# Side-chain replacements in an antibody against citrate lyase acyl carrier protein

How can an antibody grip a surface that is both charged and greasy? The site in question, on the citrate lyase acyl carrier protein from Bacillota, is largely helical and sets small nonpolar side chains among acidic and basic ones. Covering a nonpolar patch is generally favorable, but covering a charge costs energy unless a partner replaces the displaced water. An antibody Fv must settle both demands at once.

Every structure and outcome here is computed, and none has been measured.

Target sequence: MKILNTAVAGTLESSDVYVKVEPSDTLEISIESVVYNQFAEEIRASVESVLNELGVESGKISINDKGAIDCVIQARVETAIKRAGGNH

Starting Fv: VH: QVQLQESGPGLVKPSQTLSLTCTVSGYPIRPGYYWNWIRQHPGKGLEWIGYIYKDGITEYNPSLKSRVTISRDTSKNQFSLKLSSVTAADTAVYYCARSGYRNSYWGQGTLVTVSS VL: DVVMTQSPLSLPVTLGQPASISCRSSQSLEDKGGVYFFEWFQQRPGQSPRLLIYGATLRASGVPDRFSGSGSGTDFTLKISRVEAEDVGVYYCYQYTHLPPTFGQGTKLEIK

Predicted complex (target, then binder):
């Protein structure tokens, strides 16, 4: 899948994550999290797992995590990418 | 490879406490997923008992809530079920499972019979 | 509690023919962020449940492409395009959008 448009998913509420995806020539993952120091690598791995499964090779993925568990992070990332990909 | 295995007594007397442990290998128990207990009565469907997630937050099936405790021991990479005041109606195959988006990992299940 | 109702409960199918299983929920299963925490499981005789479909429509790793999920809101469908002998078992729908998580009653698929 390709990120063709800017799209968002999720919320900034406690225990949720806000995900924004934007078109880009490179693949960039930006993470902000209330648990950054403890879990940044696990959050990144969860995001990368979704990107790999969907075949996303480029785009800017911005994560603003308010304490979501990894499976919610993955769900929001996939939703944002589908909203951004157009016809698939 | 993530593997879950249930252990505990296969026979429990009425009114006693059913106690099961799920041992997790290949993945540390972390706050990223739901760690479930689920049971299946003989010849019937699946019933969710409860889960533990995040920093130890638990949720229980309201039908069982007064009798259920789920806990975890991250140093042993285990999580456990206690079901108090059991009756013959609690006879079932008990599964532990890690659930979440994209993947679900289940133990092989253990039959617990409640009988005198 | 969210009630999950499967139809049919018993599904005899000729090998190589398609099969379709319906699941209806008593409430919408779309969460506030637009995700369906809705899954299909297969339980072969004597085995633990195996995840087939997650997010209502997405195939889990290692699941053959003859399995597909569709639906939204309260109505969901699992389809098998060409039934094989190894597909015998009980199929469950499952939701965890709402507490408590709940299963459908199961659909027993048999070869006739």
């Amino acid at each position: 899948m390709k990120i063709l448009n800017t799209a968002v998913a999720g919320t900034l509420e406690s225990s949720d994550v806000y995900v924004k995806v934007e078109p880009s020539d490179t693949l960039e993952i930006s993470i902000e999290s209330v648990v950054y120091n403890q879990f940044a690598e696990e959050i990144r791995a969860s995001v990368e797992s979704v990107l790999n499964e969907l075949g996303v090779e480029s785009g800017k993925i911005s994560i603003n995590d308010k304490g979501a568990i990894d499976c919610v992070i993955q769900a929001r990332v996939e939703t944002a990418i589908k909203r951004a990909g157009g016809n698939h | 490879q993530v593997q879950l295995q249930e252990s505990g007594p296969g026979l429990v007397k009425p009114s006693q406490t059913l106690s099961l442990t799920c041992t997790v290998s290949g993945y540390p128990i972390r706050p990223g997923y739901y760690w479930n207990w689920i049971r299946q009565h003989p010849g019937k469907g699946l019933e969710w008992i409860g889960y533990i997630y995040k920093d130890g937050i638990t949720e229980y099936n309201p039908s069982l809530k007064s009798r259920v405790t789920i806990s975890r021991d991250t140093s042993k990479n285990q999580f456990s079920l206690k079901l108090s005041s059991v009756t013959a109606a609690d006879t079932a195959v008990y599964y532990c499972a890690r659930s979440g988006y994209r993947n679900s990992y289940w133990g092989q299940g253990t039959l617990v019979t409640v009988s005198s | 509690d969210v009630v999950m109702t499967q139809s049919p409960l018993s599904l005899p199918v000729t090998l190589g023919q398609p099969a379709s299983i319906s699941c209806r929920s008593s409430q919408s299963l779309e969460d506030k962020g637009g995700v369906y925490f809705f899954e299909w499981f297969q339980q072969r005789p004597g085995q633990s449940p195996r995840l087939l479909i997650y997010g209502a429509t997405l195939r889990a790793s290692g699941v053959p492409d003859r399995f597909s999920g569709s639906g939204s809101g309260t109505d969901f469908t699992l389809k098998i395009s060409r039934v094989e002998a190894e597909d015998v078992g009980v199929y469950y729908c499952y939701q965890y959008t709402h507490l408590p998580p709940t299963f459908g009653q199961g659909t027993k698929l048999e070869i006739k």

HC and LC mark the antibody's heavy and light chains, and residues with neither label belong to the target. Numbering runs sequentially along each chain. Each step makes one replacement in the incumbent, the best design so far, and is judged against it.

## Step 1: HC Y101N

In the starting design, HC Tyr101 of CDR-H3 lies across target Cys71, Gln74, Ala75 and Glu78, and hydrogen-bonds to Glu78. As a result of Y101N, predicted affinity decreases sharply.

The variant has no reliable placement on the target, so its contacts cannot be read. Asparagine can still form hydrogen bonds, but it probably lacks the reach and breadth to cover this stretch of helix. The starting design stays.

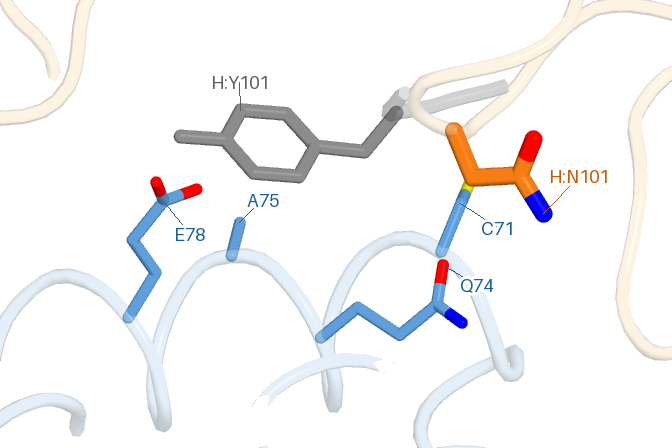
HC Y101N, laid onto the earlier pose beside target Cys71, Gln74, Ala75 and Glu78, with the old side chain gray, the new one orange and target residues blue. These views use one predicted model apiece and draw its polar contacts as dashes; a bond that most other predictions lack is treated as absent in the text.

## Step 2: HC Y101L

The same tyrosine, spanning Cys71 to Glu78, now becomes leucine. Modelled binding after Y101L is far worse than that of the incumbent.

Again the complex is too uncertain to interpret. Hydrophobicity alone seems insufficient, perhaps because leucine has neither a flat ring nor a hydroxyl. Tyrosine is retained.

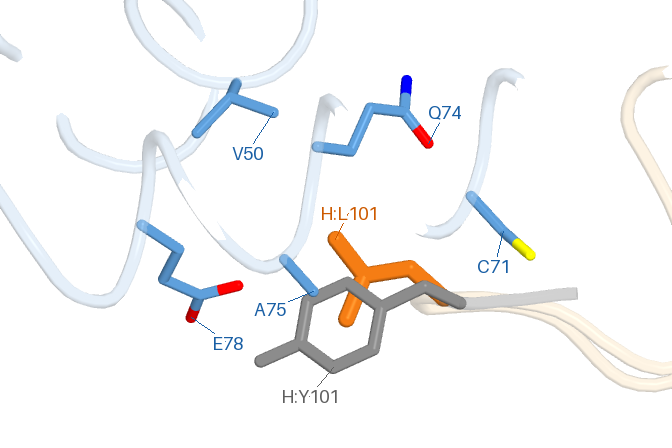
HC Y101L near target Val50, Cys71, Gln74, Ala75 and Glu78.

## Step 3: LC G33W

LC Gly33, in CDR-L1, only grazes target Gly10, Arg76, Thr79 and Arg83. The G33W variant is predicted to bind much less avidly than the incumbent.

No trustworthy arrangement emerges. There may be no room for an indole, or the loop may need a backbone conformation that glycine adopts easily. Glycine stays.

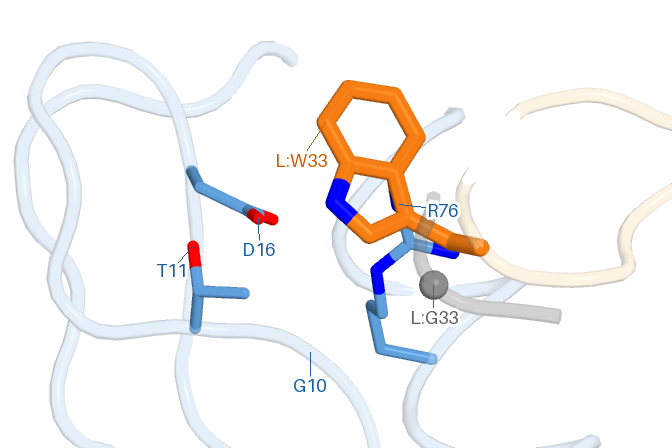
LC G33W with target Gly10, Thr11, Asp16 and Arg76.

## Step 4: HC R102K

HC Arg102, in CDR-H3, rests against target Glu53 and Gln74 and forms a salt bridge with Glu53. For predicted binding, R102K is detrimental.

Although the charge is conserved, the model cannot dock the variant with confidence. Arginine's longer reach and planar, multiple-donor guanidinium group may matter as much as its charge. The replacement is dropped.

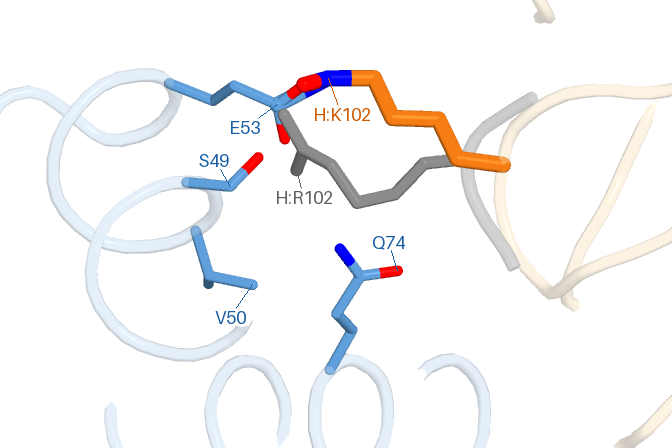
HC R102K with target Ser49, Val50, Glu53 and Gln74.

## Step 5: LC K32Y

LC Lys32, in CDR-L1, makes glancing contact with target loop residues Thr11 and Glu13. The binder is changed by K32Y, and what follows for modelled binding is impairment.

The binding mode is left unresolved, so contacts offer no explanation. Losing a positive charge near Glu13 is one possibility. The starting design remains the incumbent.

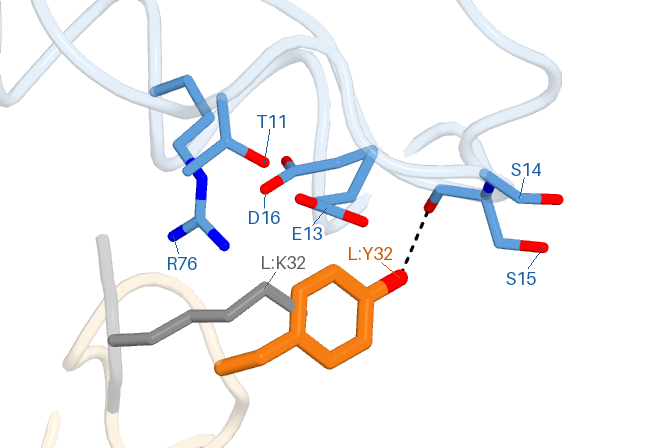
LC K32Y beside target Thr11, Glu13, Ser14, Ser15, Asp16 and Arg76.

## Step 6: LC V35D

LC Val35, further along CDR-L1, sits against target Ala75. As a result of V35D, predicted affinity increases.

Aspartate keeps the Ala75 contact while adding a salt bridge to Arg76 and a hydrogen bond to Thr79. LC Phe37 also reaches Val72, although HC Gly32 loses its backbone hydrogen bond to Cys71 and HC Tyr101 its packing against Glu78. The gain probably comes from satisfying polar neighbors that valine could not engage. This variant becomes the incumbent.

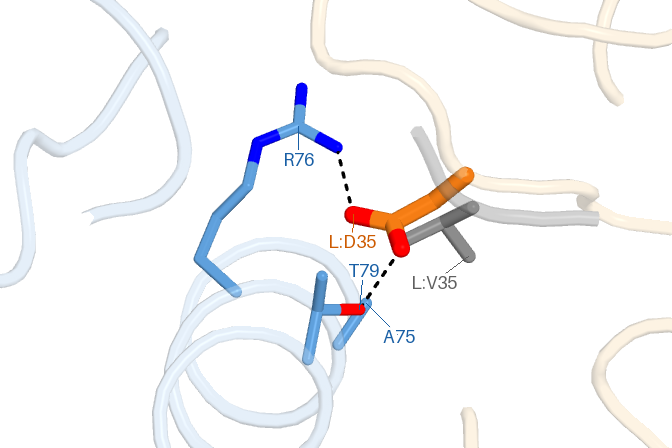
LC V35D with target Ala75, Arg76 and Thr79.

## Step 7: HC Y101S

In the new incumbent, HC Tyr101 covers target Cys71, Gln74 and Ala75. Computed binding after Y101S is worse than that of the incumbent.

The antibody shifts on the target, and serine meets Asp70 and hydrogen-bonds to it. HC Tyr27 gains a hydrogen bond to Glu42 and HC Arg30 one to the Gln38 backbone, while HC Pro31 trades Phe39 for target Val35. These new contacts apparently cannot make up for the ring, and the replacement is discarded.

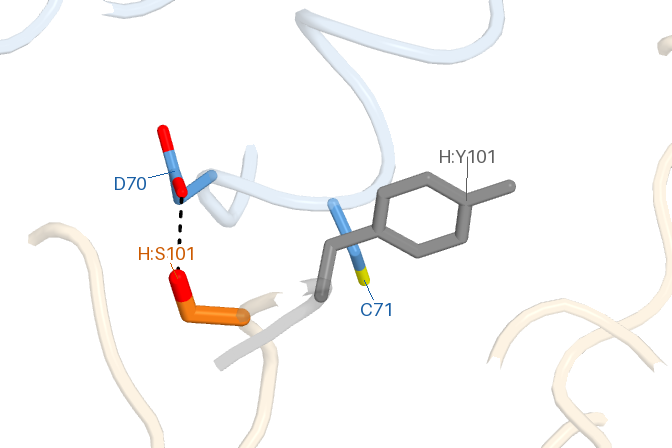
HC Y101S near target Asp70 and Cys71, with the old binder laid onto the new pose.

## Step 8: HC G100S

HC Gly100, just before that tyrosine, brushes target Cys71. The G100S variant is expected to bind far more avidly than the incumbent.

Serine itself only skims Gln74, so direct contact hardly explains the effect. Next door, HC Tyr101 gains a backbone hydrogen bond to Gln74 and recovers its packing against Glu78. HC Lys54 meets Phe39, while the HC Arg30 salt bridge to Glu42, the HC Pro31 contact with Phe39 and the HC Tyr34 contact with Ile69 lapse. Serine is less flexible than glycine and may steady CDR-H3 in a useful shape. It joins LC V35D in the incumbent.

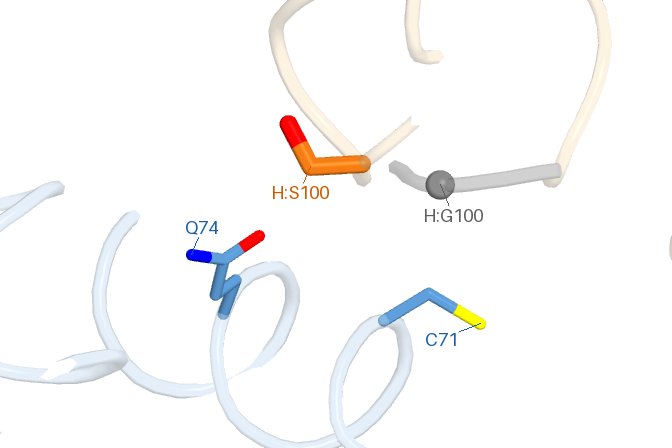
HC G100S with target Cys71 and Gln74.

## Step 9: LC F37L

LC Phe37, in CDR-L1, now covers target Cys71, Val72 and Ala75. For binding to the target, F37L is predicted to be detrimental.

Leucine makes only faint contact with Val72 and Ala75. HC Tyr34 settles against Cys71, but HC Arg102 loses its contact with Val50. Because this patch is made of small side chains, it probably needs a large partner to fill the space above it. Phenylalanine is kept.

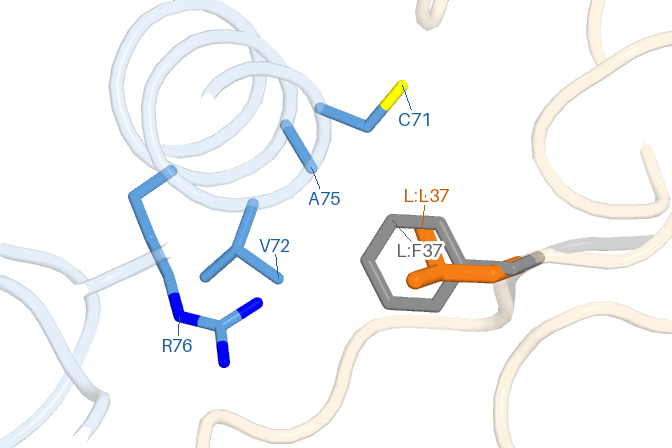
LC F37L with target Cys71, Val72, Ala75 and Arg76.

## Step 10: HC Y101T

HC Tyr101 now lies along target Cys71, Gln74, Ala75 and Glu78, with its backbone hydrogen bond to Gln74. The binder is changed by Y101T, and what follows for computed binding is severe impairment.

The prediction settles on no dependable complex. Like serine, threonine offers a hydroxyl on a side chain that is presumably too short to span these residues. The incumbent is unchanged.

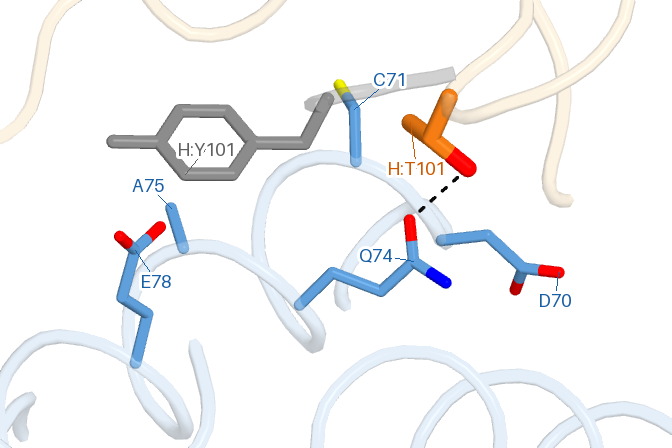
HC Y101T with target Asp70, Cys71, Gln74, Ala75 and Glu78.

## Step 11: LC D35L

LC Asp35 touches target Ala75, pairs with Arg76 and hydrogen-bonds to Thr79. As a result of D35L, modelled affinity falls steeply.

Leucine preserves only the Ala75 contact. Elsewhere, HC Gly32 gains a backbone hydrogen bond to Gln74 and HC Lys54 touches Glu42, but HC Arg102 leaves Val50 and approaches the like-charged Lys82. Valine and leucine both fare worse than aspartate, which suggests that its polar interactions are what count here. Aspartate stays.

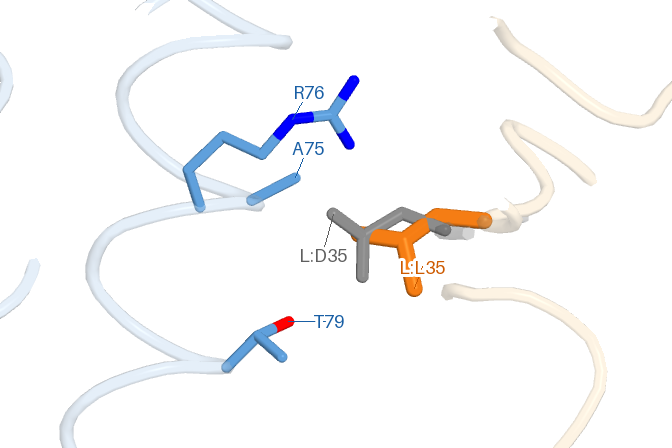
LC D35L with target Ala75, Arg76 and Thr79.

## Step 12: LC Y54N

LC Tyr54 is a framework residue that leans against target Glu78 and hydrogen-bonds to it. Predicted binding after Y54N is much worse than that of the incumbent.

Asparagine makes no lasting contact with the target. CDR-H3 suffers too: HC Tyr101 loses its backbone hydrogen bond to Gln74, HC Arg102 its contact with Val50, and HC Asn103 its hydrogen bond to Glu53. The tyrosine may therefore brace that loop as well as engage Glu78, and it is retained.

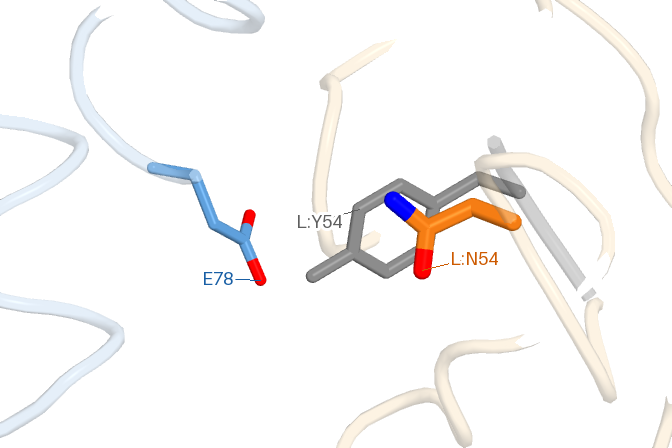
LC Y54N with target Glu78.

## Step 13: HC Y101I

HC Tyr101, still against target Cys71, Gln74, Ala75 and Glu78, is exchanged for isoleucine. The Y101I variant is predicted to bind far less avidly than the incumbent.

Its position on the target is uncertain. With polar and aliphatic substitutes all falling short, the likeliest inference is that this position needs a long, flat side chain. No other aromatic is tested, so the roles of ring and hydroxyl remain unseparated. Tyrosine stays.

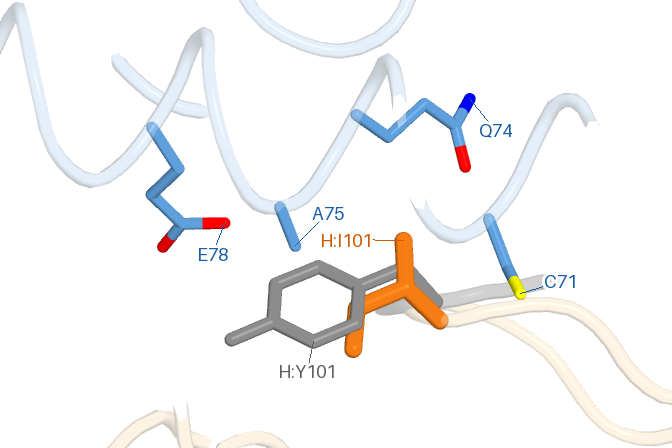
HC Y101I with target Cys71, Gln74, Ala75 and Glu78.

## Step 14: HC Y34L

HC Tyr34, in CDR-H1, is by now only loosely in touch with target Ile69, Asp70 and Cys71. For modelled binding, Y34L is beneficial.

Leucine rests against Cys71, with no other contact changes evident. A compact nonpolar side chain seems to fit this spot better than a poorly engaged ring. The replacement is carried forward with LC V35D and HC G100S.

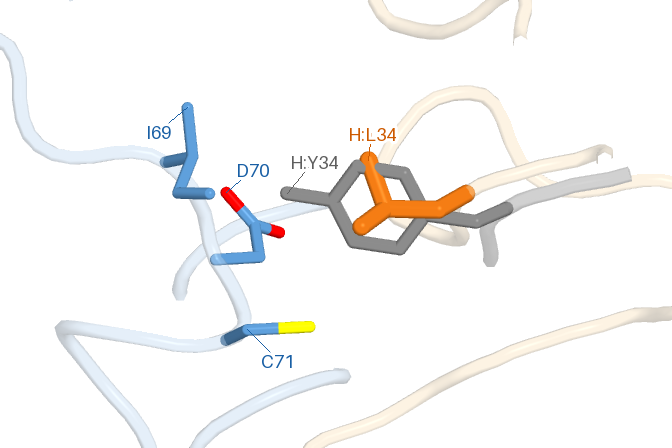
HC Y34L with target Ile69, Asp70 and Cys71.

## Step 15: HC S99I

HC Ser99, at the base of CDR-H3, has only marginal contact with target Cys71. The binder is changed by S99I, and the expected consequence for binding is impairment.

Isoleucine finds no stable target partner. CDR-H1 gains contacts with Ile69 and Asp70, including a backbone hydrogen bond from HC Gly32 to Asp70. However, HC Lys54 and HC Asp55 leave Phe39, and HC Tyr101 loses its backbone hydrogen bond to Gln74. The branched side chain may disturb the seating of the loops. Serine is kept.

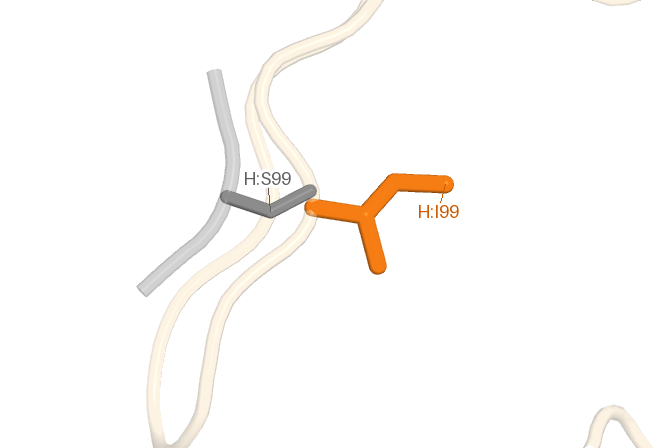
HC S99I, with no target residue close enough to be drawn.

## Step 16: HC Y53K

HC Tyr53, in CDR-H2, lies against target Ile69. As a result of Y53K, predicted affinity decreases.

Lysine forms salt bridges with Glu42 and Asp70, HC Pro31 reaches Glu41, and HC Gly32 gains a backbone hydrogen bond to Gln74. Against this, the Ile69 contact goes, HC Lys54 and HC Asp55 leave Phe39, and HC Tyr101 leaves Cys71. HC Asp55 also comes close to the like-charged Glu42. The new ion pairs apparently do not repay the lost packing and added repulsion, so tyrosine stays.

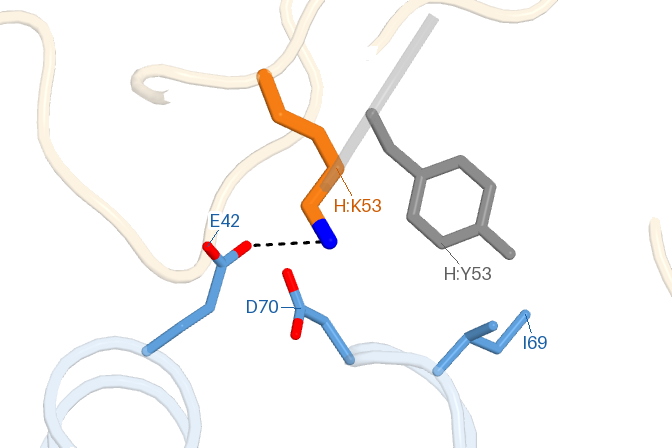
HC Y53K with target Glu42, Ile69 and Asp70.

## The resulting Fv: HC Y34L/G100S and LC V35D

The best design combines these three replacements. It is predicted to bind far better than the starting Fv, and its interface is modelled with confidence.

Final sequence: VH: QVQLQESGPGLVKPSQTLSLTCTVSGYPIRPGYLWNWIRQHPGKGLEWIGYIYKDGITEYNPSLKSRVTISRDTSKNQFSLKLSSVTAADTAVYYCARSSYRNSYWGQGTLVTVSS VL: DVVMTQSPLSLPVTLGQPASISCRSSQSLEDKGGDYFFEWFQQRPGQSPRLLIYGATLRASGVPDRFSGSGSGTDFTLKISRVEAEDVGVYYCYQYTHLPPTFGQGTKLEIK

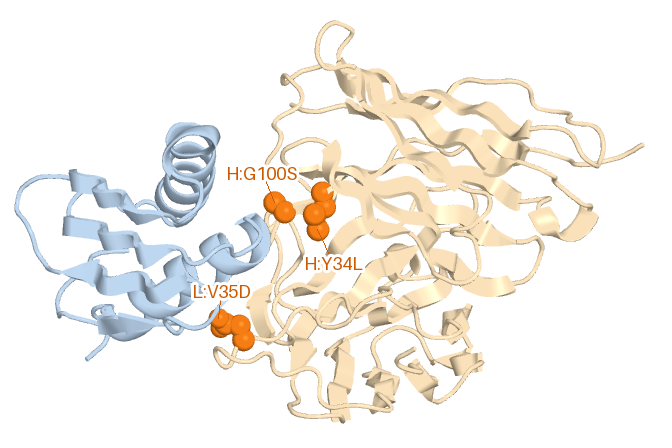
The whole final complex, with the target pale blue, the binder pale orange and the side chains of HC Y34L/G100S and LC V35D as orange spheres.

## What this target wants from a binder

The predictions favor broad coverage of the helix from target Cys71 to Glu78. That means tyrosine at HC 101 along Cys71, Gln74, Ala75 and Glu78, phenylalanine at LC 37 over Val72 and Ala75, and tyrosine at LC 54 against Glu78. At HC 34, leucine is preferred to tyrosine beside Cys71, and serine is favored at both HC 99 and HC 100, probably for loop shape.

Around this core, they favor well-placed charges: aspartate at LC 35 for Arg76 and Thr79, and arginine at HC 102 for Glu53 and Glu78. In the final model, LC Asp31 also pairs with Arg76, HC Arg30 with Glu42 and HC Lys54 with Asp70, while HC Tyr53 covers Ile69.

The predictions argue against shrinking the well-engaged aromatics, putting a nonpolar residue at LC 35, or adding bulk at LC 33 or HC 99. They also disfavor giving up the lysine at LC 32 for tyrosine, treating lysine as equivalent to arginine at HC 102, and pursuing salt bridges at the expense of packing around Ile69 and Phe39.